Designing a minibinder against a Bradyrhizobium PqqD family protein

The target, a PqqD family protein from Bradyrhizobium: MALTTTVPQLISQQFDSEVVLANYQNGVYYNLDGSAAQIWLGLKANRTVEEIARALADTTGDDPASIAQAVQAFTDSMLAEGLIAEGTADARLETWAPVLSGAFVTPEFQRFDNLRELLLMDPVHDAGEEGWPLREPHDG

The starting binder, 82 residues long: SLYERLGFSKQAYYQANIVVEYFLLEAAKIDSPKDRRKYLEYIAGQFQKQMEKAKKKGSPKAKKKYQTYYLARYILQRILAQ

Modelled complex:
Amino acid sequence: MALTTTVPQLISQQFDSEVVLANYQNGVYYNLDGSAAQIWLGLKANRTVEEIARALADTTGDDPASIAQAVQAFTDSMLAEGLIAEGTADARLETWAPVLSGAFVTPEFQRFDNLRELLLMDPVHDAGEEGWPLREPHDG
Amino acid sequence: SLYERLGFSKQAYYQANIVVEYFLLEAAKIDSPKDRRKYLEYIAGQFQKQMEKAKKKGSPKAKKKYQTYYLARYILQRILAQ
Repeated sequence: MALTTTVPQLISQQFDSEVVLANYQNGVYYNLDGSAAQIWLGLKANRTVEEIARALADTTGDDPASIAQAVQAFTDSMLAEGLIAEGTADARLETWAPVLSGAFVTPEFQRFDNLRELLLMDPVHDAGEEGWPLREPHDG
Repeated sequence: SLYERLGFSKQAYYQANIVVEYFLLEAAKIDSPKDRRKYLEYIAGQFQKQMEKAKKKGSPKAKKKYQTYYLARYILQRILAQ
């Protein structure tokens, strides 16, 4: 089963070398930078975990075995968090290579659970306000 | 970039873009282009209300919310100007 970055209820945006993932169903969003962002972008380009790990080792010059282990572990953590899924692979990009400077850093994602508040999905926040925009507009 | 010139956080800028995209996706469910624009104008008004509310509170958490809503309103207004 191939891995996909196309996950229902999950929206992604890239800002320079960082990636933000937002799950609008549970109001959680994530920030990926450095190696974490490049792994996710490699998956989005339909590269295998092995291809991504090899590219990161080539780019950084660091130990390939250590990088392969880290990429696999991070991929597993993204699967567990629902940031990627098993399914129909994303379209393969003709070219892709990681954009990193410096030594390889163990990938991690930052998790933030305040998106619900910003979208006014918290029932306490909605008190006393008009039908706030998490619903269809009221046209009459 | 505007958020850098304002001294606002990168995180507020990311959050603002995510918030705007959510409401654009909700707006896309509206069939009438006129009603779609009307919905988004209402949302921009709500961003203004929320940023003013956050400014009034002034706590550290509210200051972060202020930045997000300021940027969200700015982004959405630019989209509406197209």

The binder's second helix lies across target strands bearing I11, F15, V20 and Y29 and reaches the target's helical L115, L118 and L119. The third and fourth helices add contacts, and binder lysines pair with target E18 and E117. All structures and outcomes here are computed, not measured.

Each mutant is compared with the template, the best design so far, and its replacements are kept only if it ranks higher. Residues belong to the binder unless marked as the target's.

Problem: Is L to K at position 24, with Q to N at position 50, predicted to favour binding?

Solution: Yes, the pair is predicted to be favourable and enters the template. Position 24 has no stable target contact either way. The shorter amide at 50 rests against target M121 instead of L120, and as the binder shifts, F23 also reaches that methionine. This packing may help, but neither replacement is tested alone.

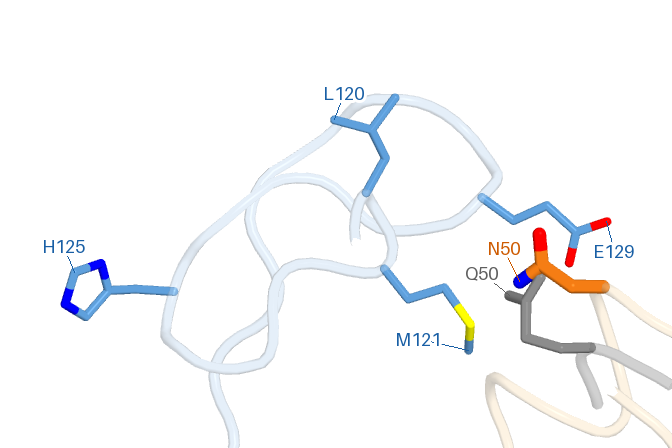
Q to N at position 50, with the old side chain gray, the new one orange, and target L120, M121, H125 and E129 blue. In every panel, a dashed line is a polar contact in that particular model; the text counts only contacts that most of the models share.

Problem: Does E to Q at position 26, with I to L at position 43, reduce predicted affinity?

Solution: No, predicted affinity seems steady, so the template stays. Q26 grazes target D122 and V124, and L43 meets target M121 more fully than I43. Elsewhere, Q15 gains hydrogen bonding to target N114 while V19 leaves target L119, among other changes that may cancel out.

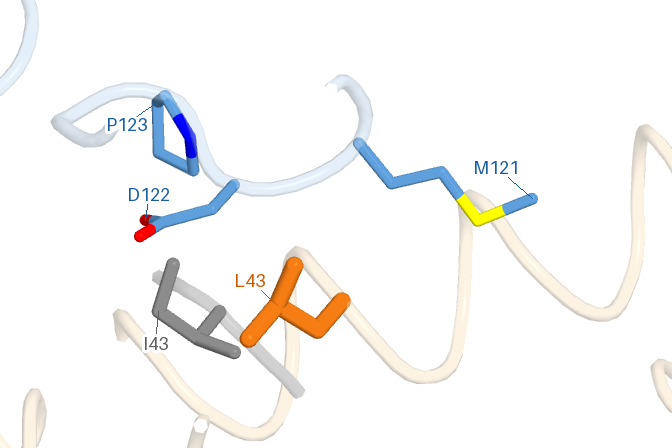
I to L at position 43, near target M121, D122 and P123.

Problem: True or false: Q to K at position 15, with E to K at position 21, is expected to outperform the template.

Solution: False, it is expected to underperform badly. K15 keeps the glutamine's contacts with target Y29 and L118, and K21 stays on target I11 while bonding to the backbone of target S12. However, the binder moves and Y14 loses its hydrogen bond to target E18. Added positive charge may suit this face poorly.

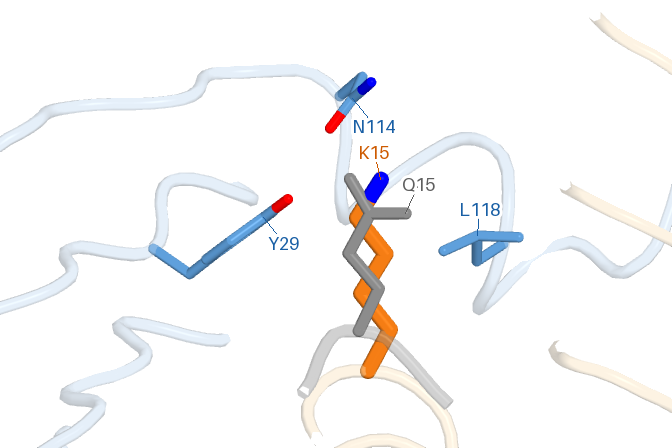
Q to K at position 15, near target Y29, N114 and L118.

Problem: Predict the effect of E to I at position 52 on complex formation.

Solution: Complex formation is predicted to be favoured, and I52 joins the template. Neither side chain makes lasting contact with the target, so contacts do not explain the gain. An effect within the binder's third helix is possible.

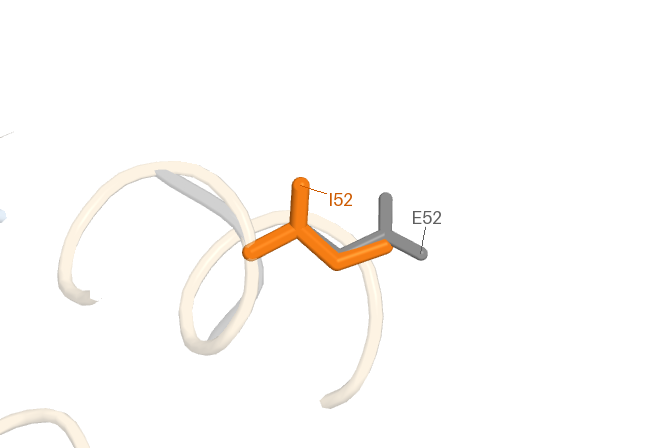
E to I at position 52, with no target residue close enough to draw.

Problem: With Q to N at position 46 and N to M at position 50, is modelled binding less or more avid?

Solution: It is modelled as about equally avid, and the template stands. Both positions still lie against target M121. Methionine gives up the asparagine's hydrogen bonds to the backbone of target M121 and D122, while K49 reaches target P123. Packing may compensate for the lost bonds.

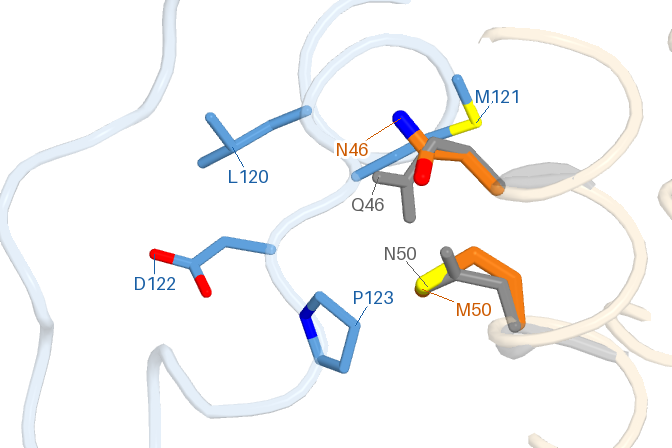
Q to N at position 46 and N to M at position 50, near target L120 through P123.

Problem: Is Y to F at position 14, with N to S at position 50, predicted to favour binding?

Solution: No, the prediction is unfavourable. F14 keeps the ring's packing and adds target N31, but lacks the hydroxyl that bonds to target E18. The small S50 loses the backbone hydrogen bonds and only brushes target M121 and P123. Either loss could be responsible.

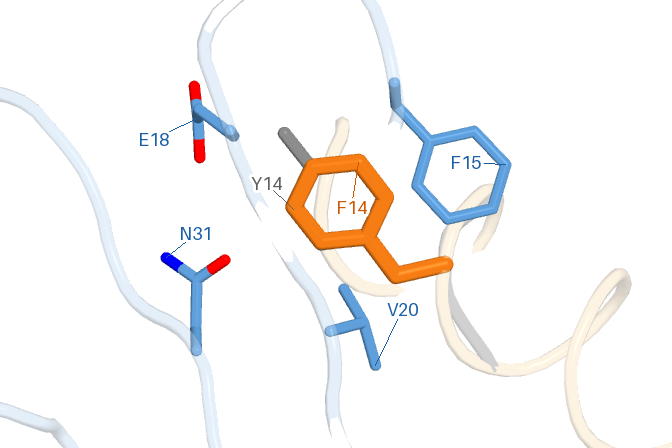
Y to F at position 14, near target F15, E18, V20 and N31.

Problem: Does V to F at position 19, with E to G at position 21, reduce predicted affinity?

Solution: Yes, predicted affinity falls sharply. In the template, V19 nestles against target L118 and L119, while E21 only skims the target. The mutant cannot be placed reliably, so its contacts are unknown. A bulky ring may crowd the leucines, and glycine may loosen the helix.

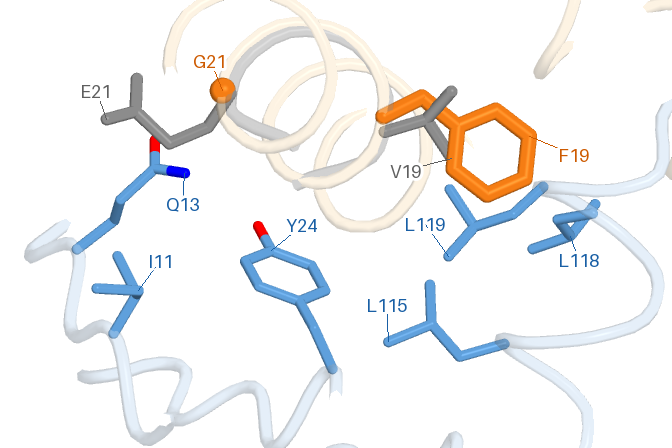
V to F at position 19 and E to G at position 21, overlaid on the template's pose near target I11, Q13, L118 and L119.

Problem: True or false: I to V at position 43, with K to R at position 57, is expected to outperform the template.

Solution: False, it is expected to underperform. Valine loses the isoleucine's light touch on target M121, and position 57 has no stable contact before or after. The binder shifts, taking N50 and Y69 off that methionine, so the cost may be indirect.

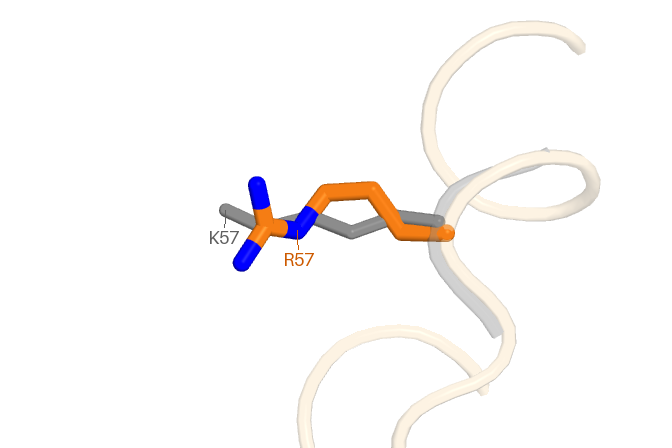
K to R at position 57, with no target residue close enough to draw.

Problem: Predict the effect of Q to E at position 15, with Q to L at position 46, on complex formation.

Solution: Complex formation is predicted to be favoured, and both replacements enter the template. E15 retains the contacts with target Y29 and L118 and adds a hydrogen bond to target N114. L46, like the glutamine, lies against target M121. A carboxylate is a good hydrogen bond acceptor and leucine suits a nonpolar methionine, so either could contribute.

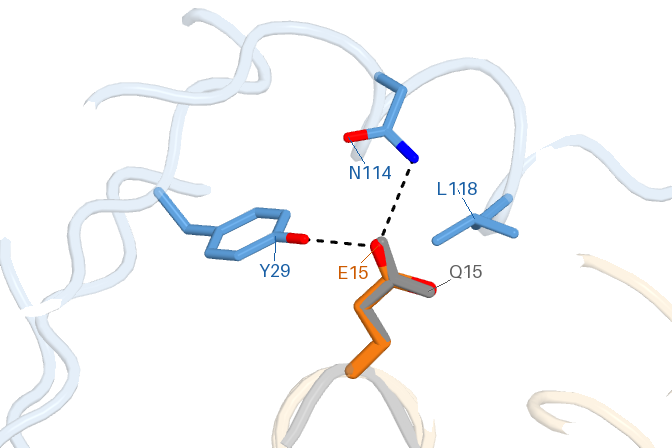
Q to E at position 15, near target Y29, N114 and L118.

Problem: With Q to K at position 11 and Y to K at position 42, is modelled binding less or more avid?

Solution: Modelled avidity is about equal, so neither is kept. K11 preserves the hydrogen bond to target Y29 and the packing against target F112. Position 42 trades target R135 and P137 for a salt bridge to target E130 and contact with target W132, apparently an even exchange.

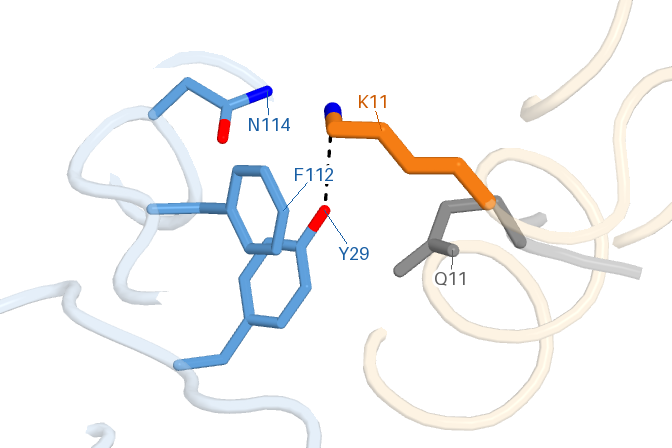
Q to K at position 11, near target Y29, F112 and N114.

Problem: Is Q to Y at position 11, with E to R at position 15, predicted to favour binding?

Solution: No, it is predicted to be unfavourable. Both positions lose their hydrogen bonds to target Y29. Y11 also leaves target F112, and R15 keeps its packing but no longer bonds to target N114. These larger side chains probably fit the polar network poorly.

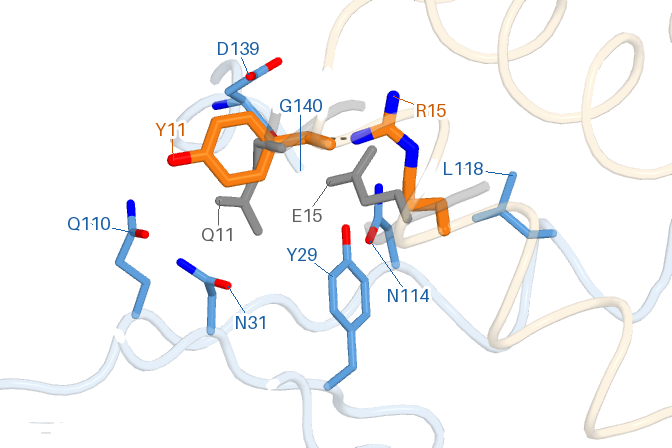
Q to Y at position 11 and E to R at position 15, near target Y29, N31, Q110, N114 and L118.

Problem: Does N to G at position 17, with I to Q at position 43, reduce predicted affinity?

Solution: Yes, predicted affinity drops greatly. Glycine loses most of the asparagine's contact with target F15, while Q43 gains only a faint touch on target M121. In the shifted complex, I18 leaves target Y24 and Y14 leaves target N31. Glycine may cost both packing and helix stability, though Q43 could share the blame.

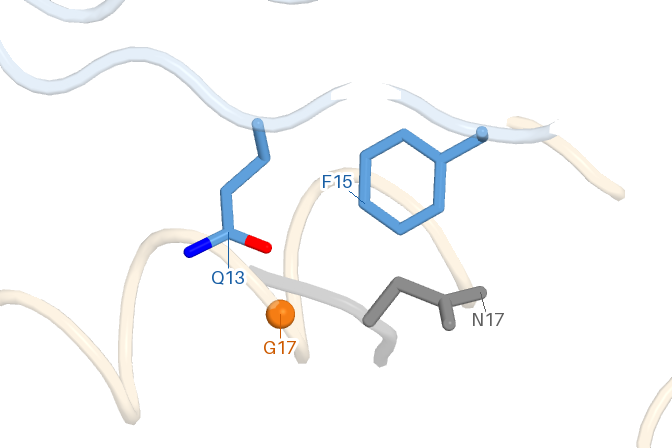
N to G at position 17, near target Q13 and F15.

Problem: True or false: K to Q at position 57 is expected to outperform the template.

Solution: False, the two are expected to tie, and K57 stays. The binder shifts, but neither residue holds on to the target, suggesting that this charge matters little.

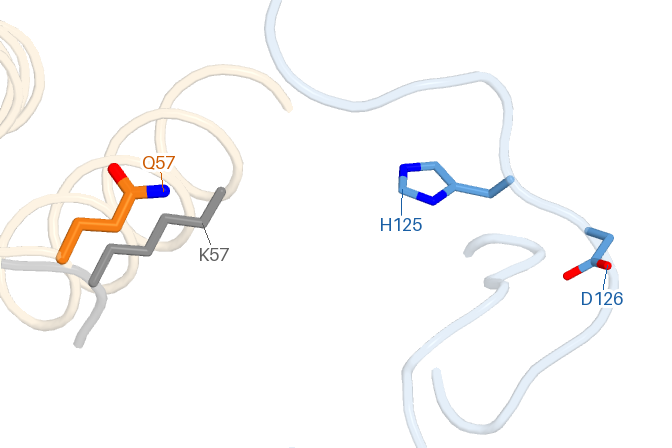
K to Q at position 57, near target H125 and D126.

Problem: Predict the effect of K to R at position 49, with Y to W at position 69, on complex formation.

Solution: Complex formation is predicted to be disfavoured. Position 49 has no persistent contact either way. W69 still covers target L118 and M121 but loses the tyrosine's hydrogen bond to the target L118 backbone. I18 and V19 also slip off target Y24 and L119, respectively. The tyrosine's hydroxyl may help seat the binder.

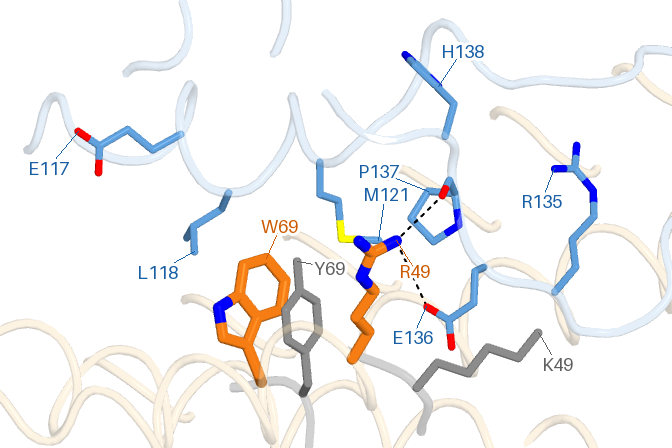
K to R at position 49 and Y to W at position 69, near target E117, L118, M121 and R135 through H138.

Problem: With L to Y at position 46 and K to L at position 61, is modelled binding less or more avid?

Solution: It is modelled as less avid. Y46 still meets target M121, but F47, N50 and Y69 lose it, perhaps because the larger ring displaces them. Uncharged L61 also forfeits the salt bridge to target E117.

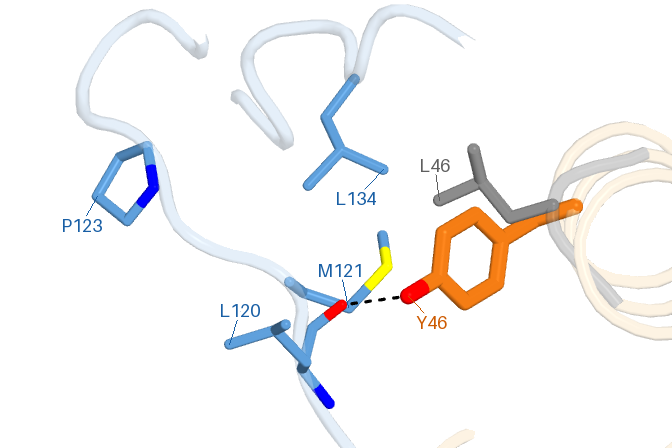
L to Y at position 46, near target L120, M121, P123 and L134.

Problem: Is K to G at position 57, with K to L at position 65, predicted to favour binding?

Solution: The prediction is neutral, so the template remains. Position 57 still lacks a stable contact. L65 gives up the salt bridge to target E117 and just grazes target L118, which T68 leaves. That salt bridge appears dispensable, perhaps because K61 pairs with the same glutamate.

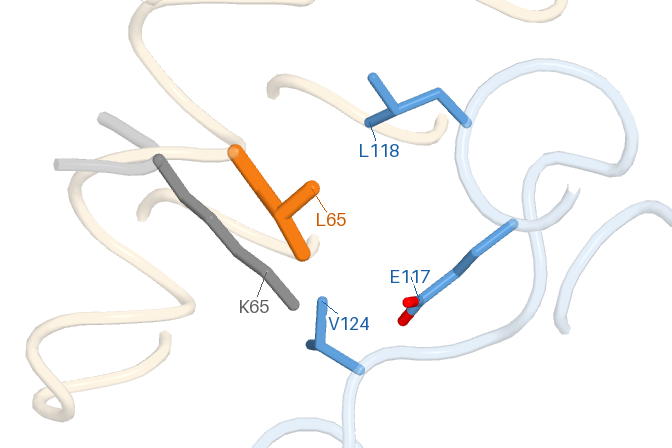
K to L at position 65, near target E117, L118 and V124.

Problem: Does Y to R at position 22 reduce predicted affinity?

Solution: Yes, predicted affinity decreases. Arginine keeps contact with target Y24 and L119 and adds hydrogen bonds to the target backbone at L118, L119 and M121. The helix resettles, gaining packing around target L115 and L119, but Q11, Y14 and E15 lose target F112, N31 and L118, respectively. The new bonds apparently do not repay that movement or the loss of the aromatic ring.

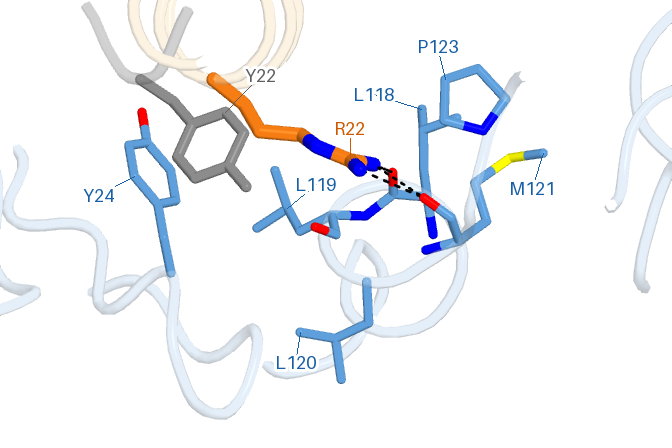
Y to R at position 22, near target Y24, L118, L119 and M121.

Problem: True or false: E to D at position 15, with N to S at position 17, is expected to outperform the template.

Solution: False, it is expected to fall far short. D15 keeps the charge and the contacts with target Y29 and L118, but misses target N114. S17 still rests on target F15, while I18 comes away from target Y24 and Y29. Side-chain reach seems to matter, although the two shortenings cannot be separated.

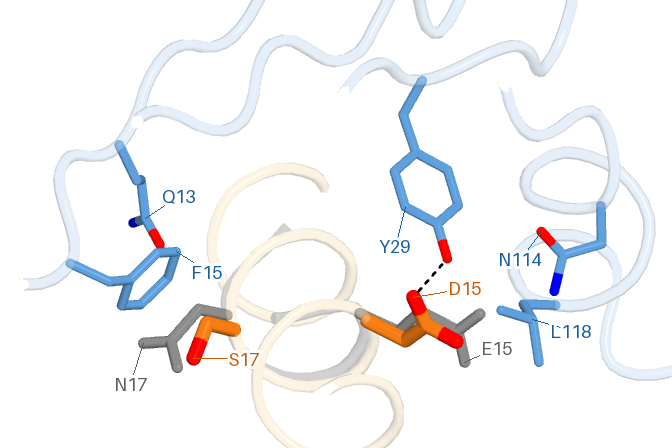
E to D at position 15 and N to S at position 17, near target F15, Y29, N114 and L118.

The best design carries Q to E at position 15, L to K at position 24, Q to L at position 46, Q to N at position 50 and E to I at position 52. It ranks far above the start, with a confidently predicted interface.

Its sequence: SLYERLGFSKQAYYEANIVVEYFKLEAAKIDSPKDRRKYLEYIAGLFQKNMIKAKKKGSPKAKKKYQTYYLARYILQRILAQ

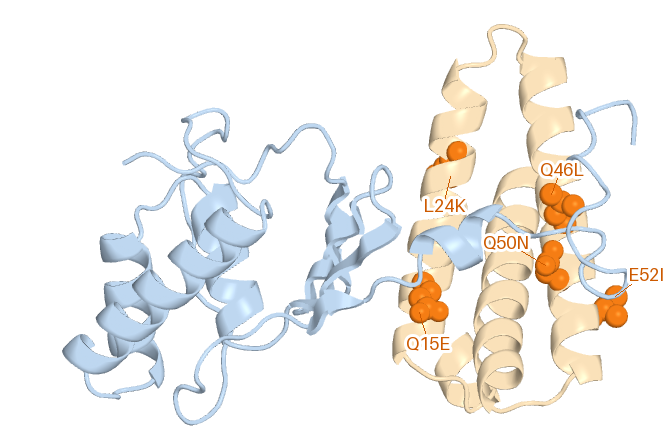
The final complex, with the target pale blue, the binder pale orange and side chains that differ from the start as orange spheres.

The predictions favour a second helix that lays nonpolar I18 and V19 and aromatic Y13, Y14 and Y22 across the target's strands and neighbouring leucines, with N17 against target F15. They also favour polar groups with the right reach: a tyrosine hydroxyl at 14 for target E18, glutamine or lysine at 11 for target Y29, and glutamate at 15 for target Y29 and N114. Target M121 is surrounded by F23, L46, F47, N50 and Y69, and a lysine at 61 faces target E117.

The predictions disfavour mutants with glycine in the second helix, a positive or shortened side chain at 15, bulkier rings at 19, 46 or 69, or weakened packing around target M121. These lessons come from paired replacements and remain inferences, whereas arginine at 22 is disfavoured on its own. Isoleucine at 52 is favoured on its own, so positions outside the contact surface deserve attention too.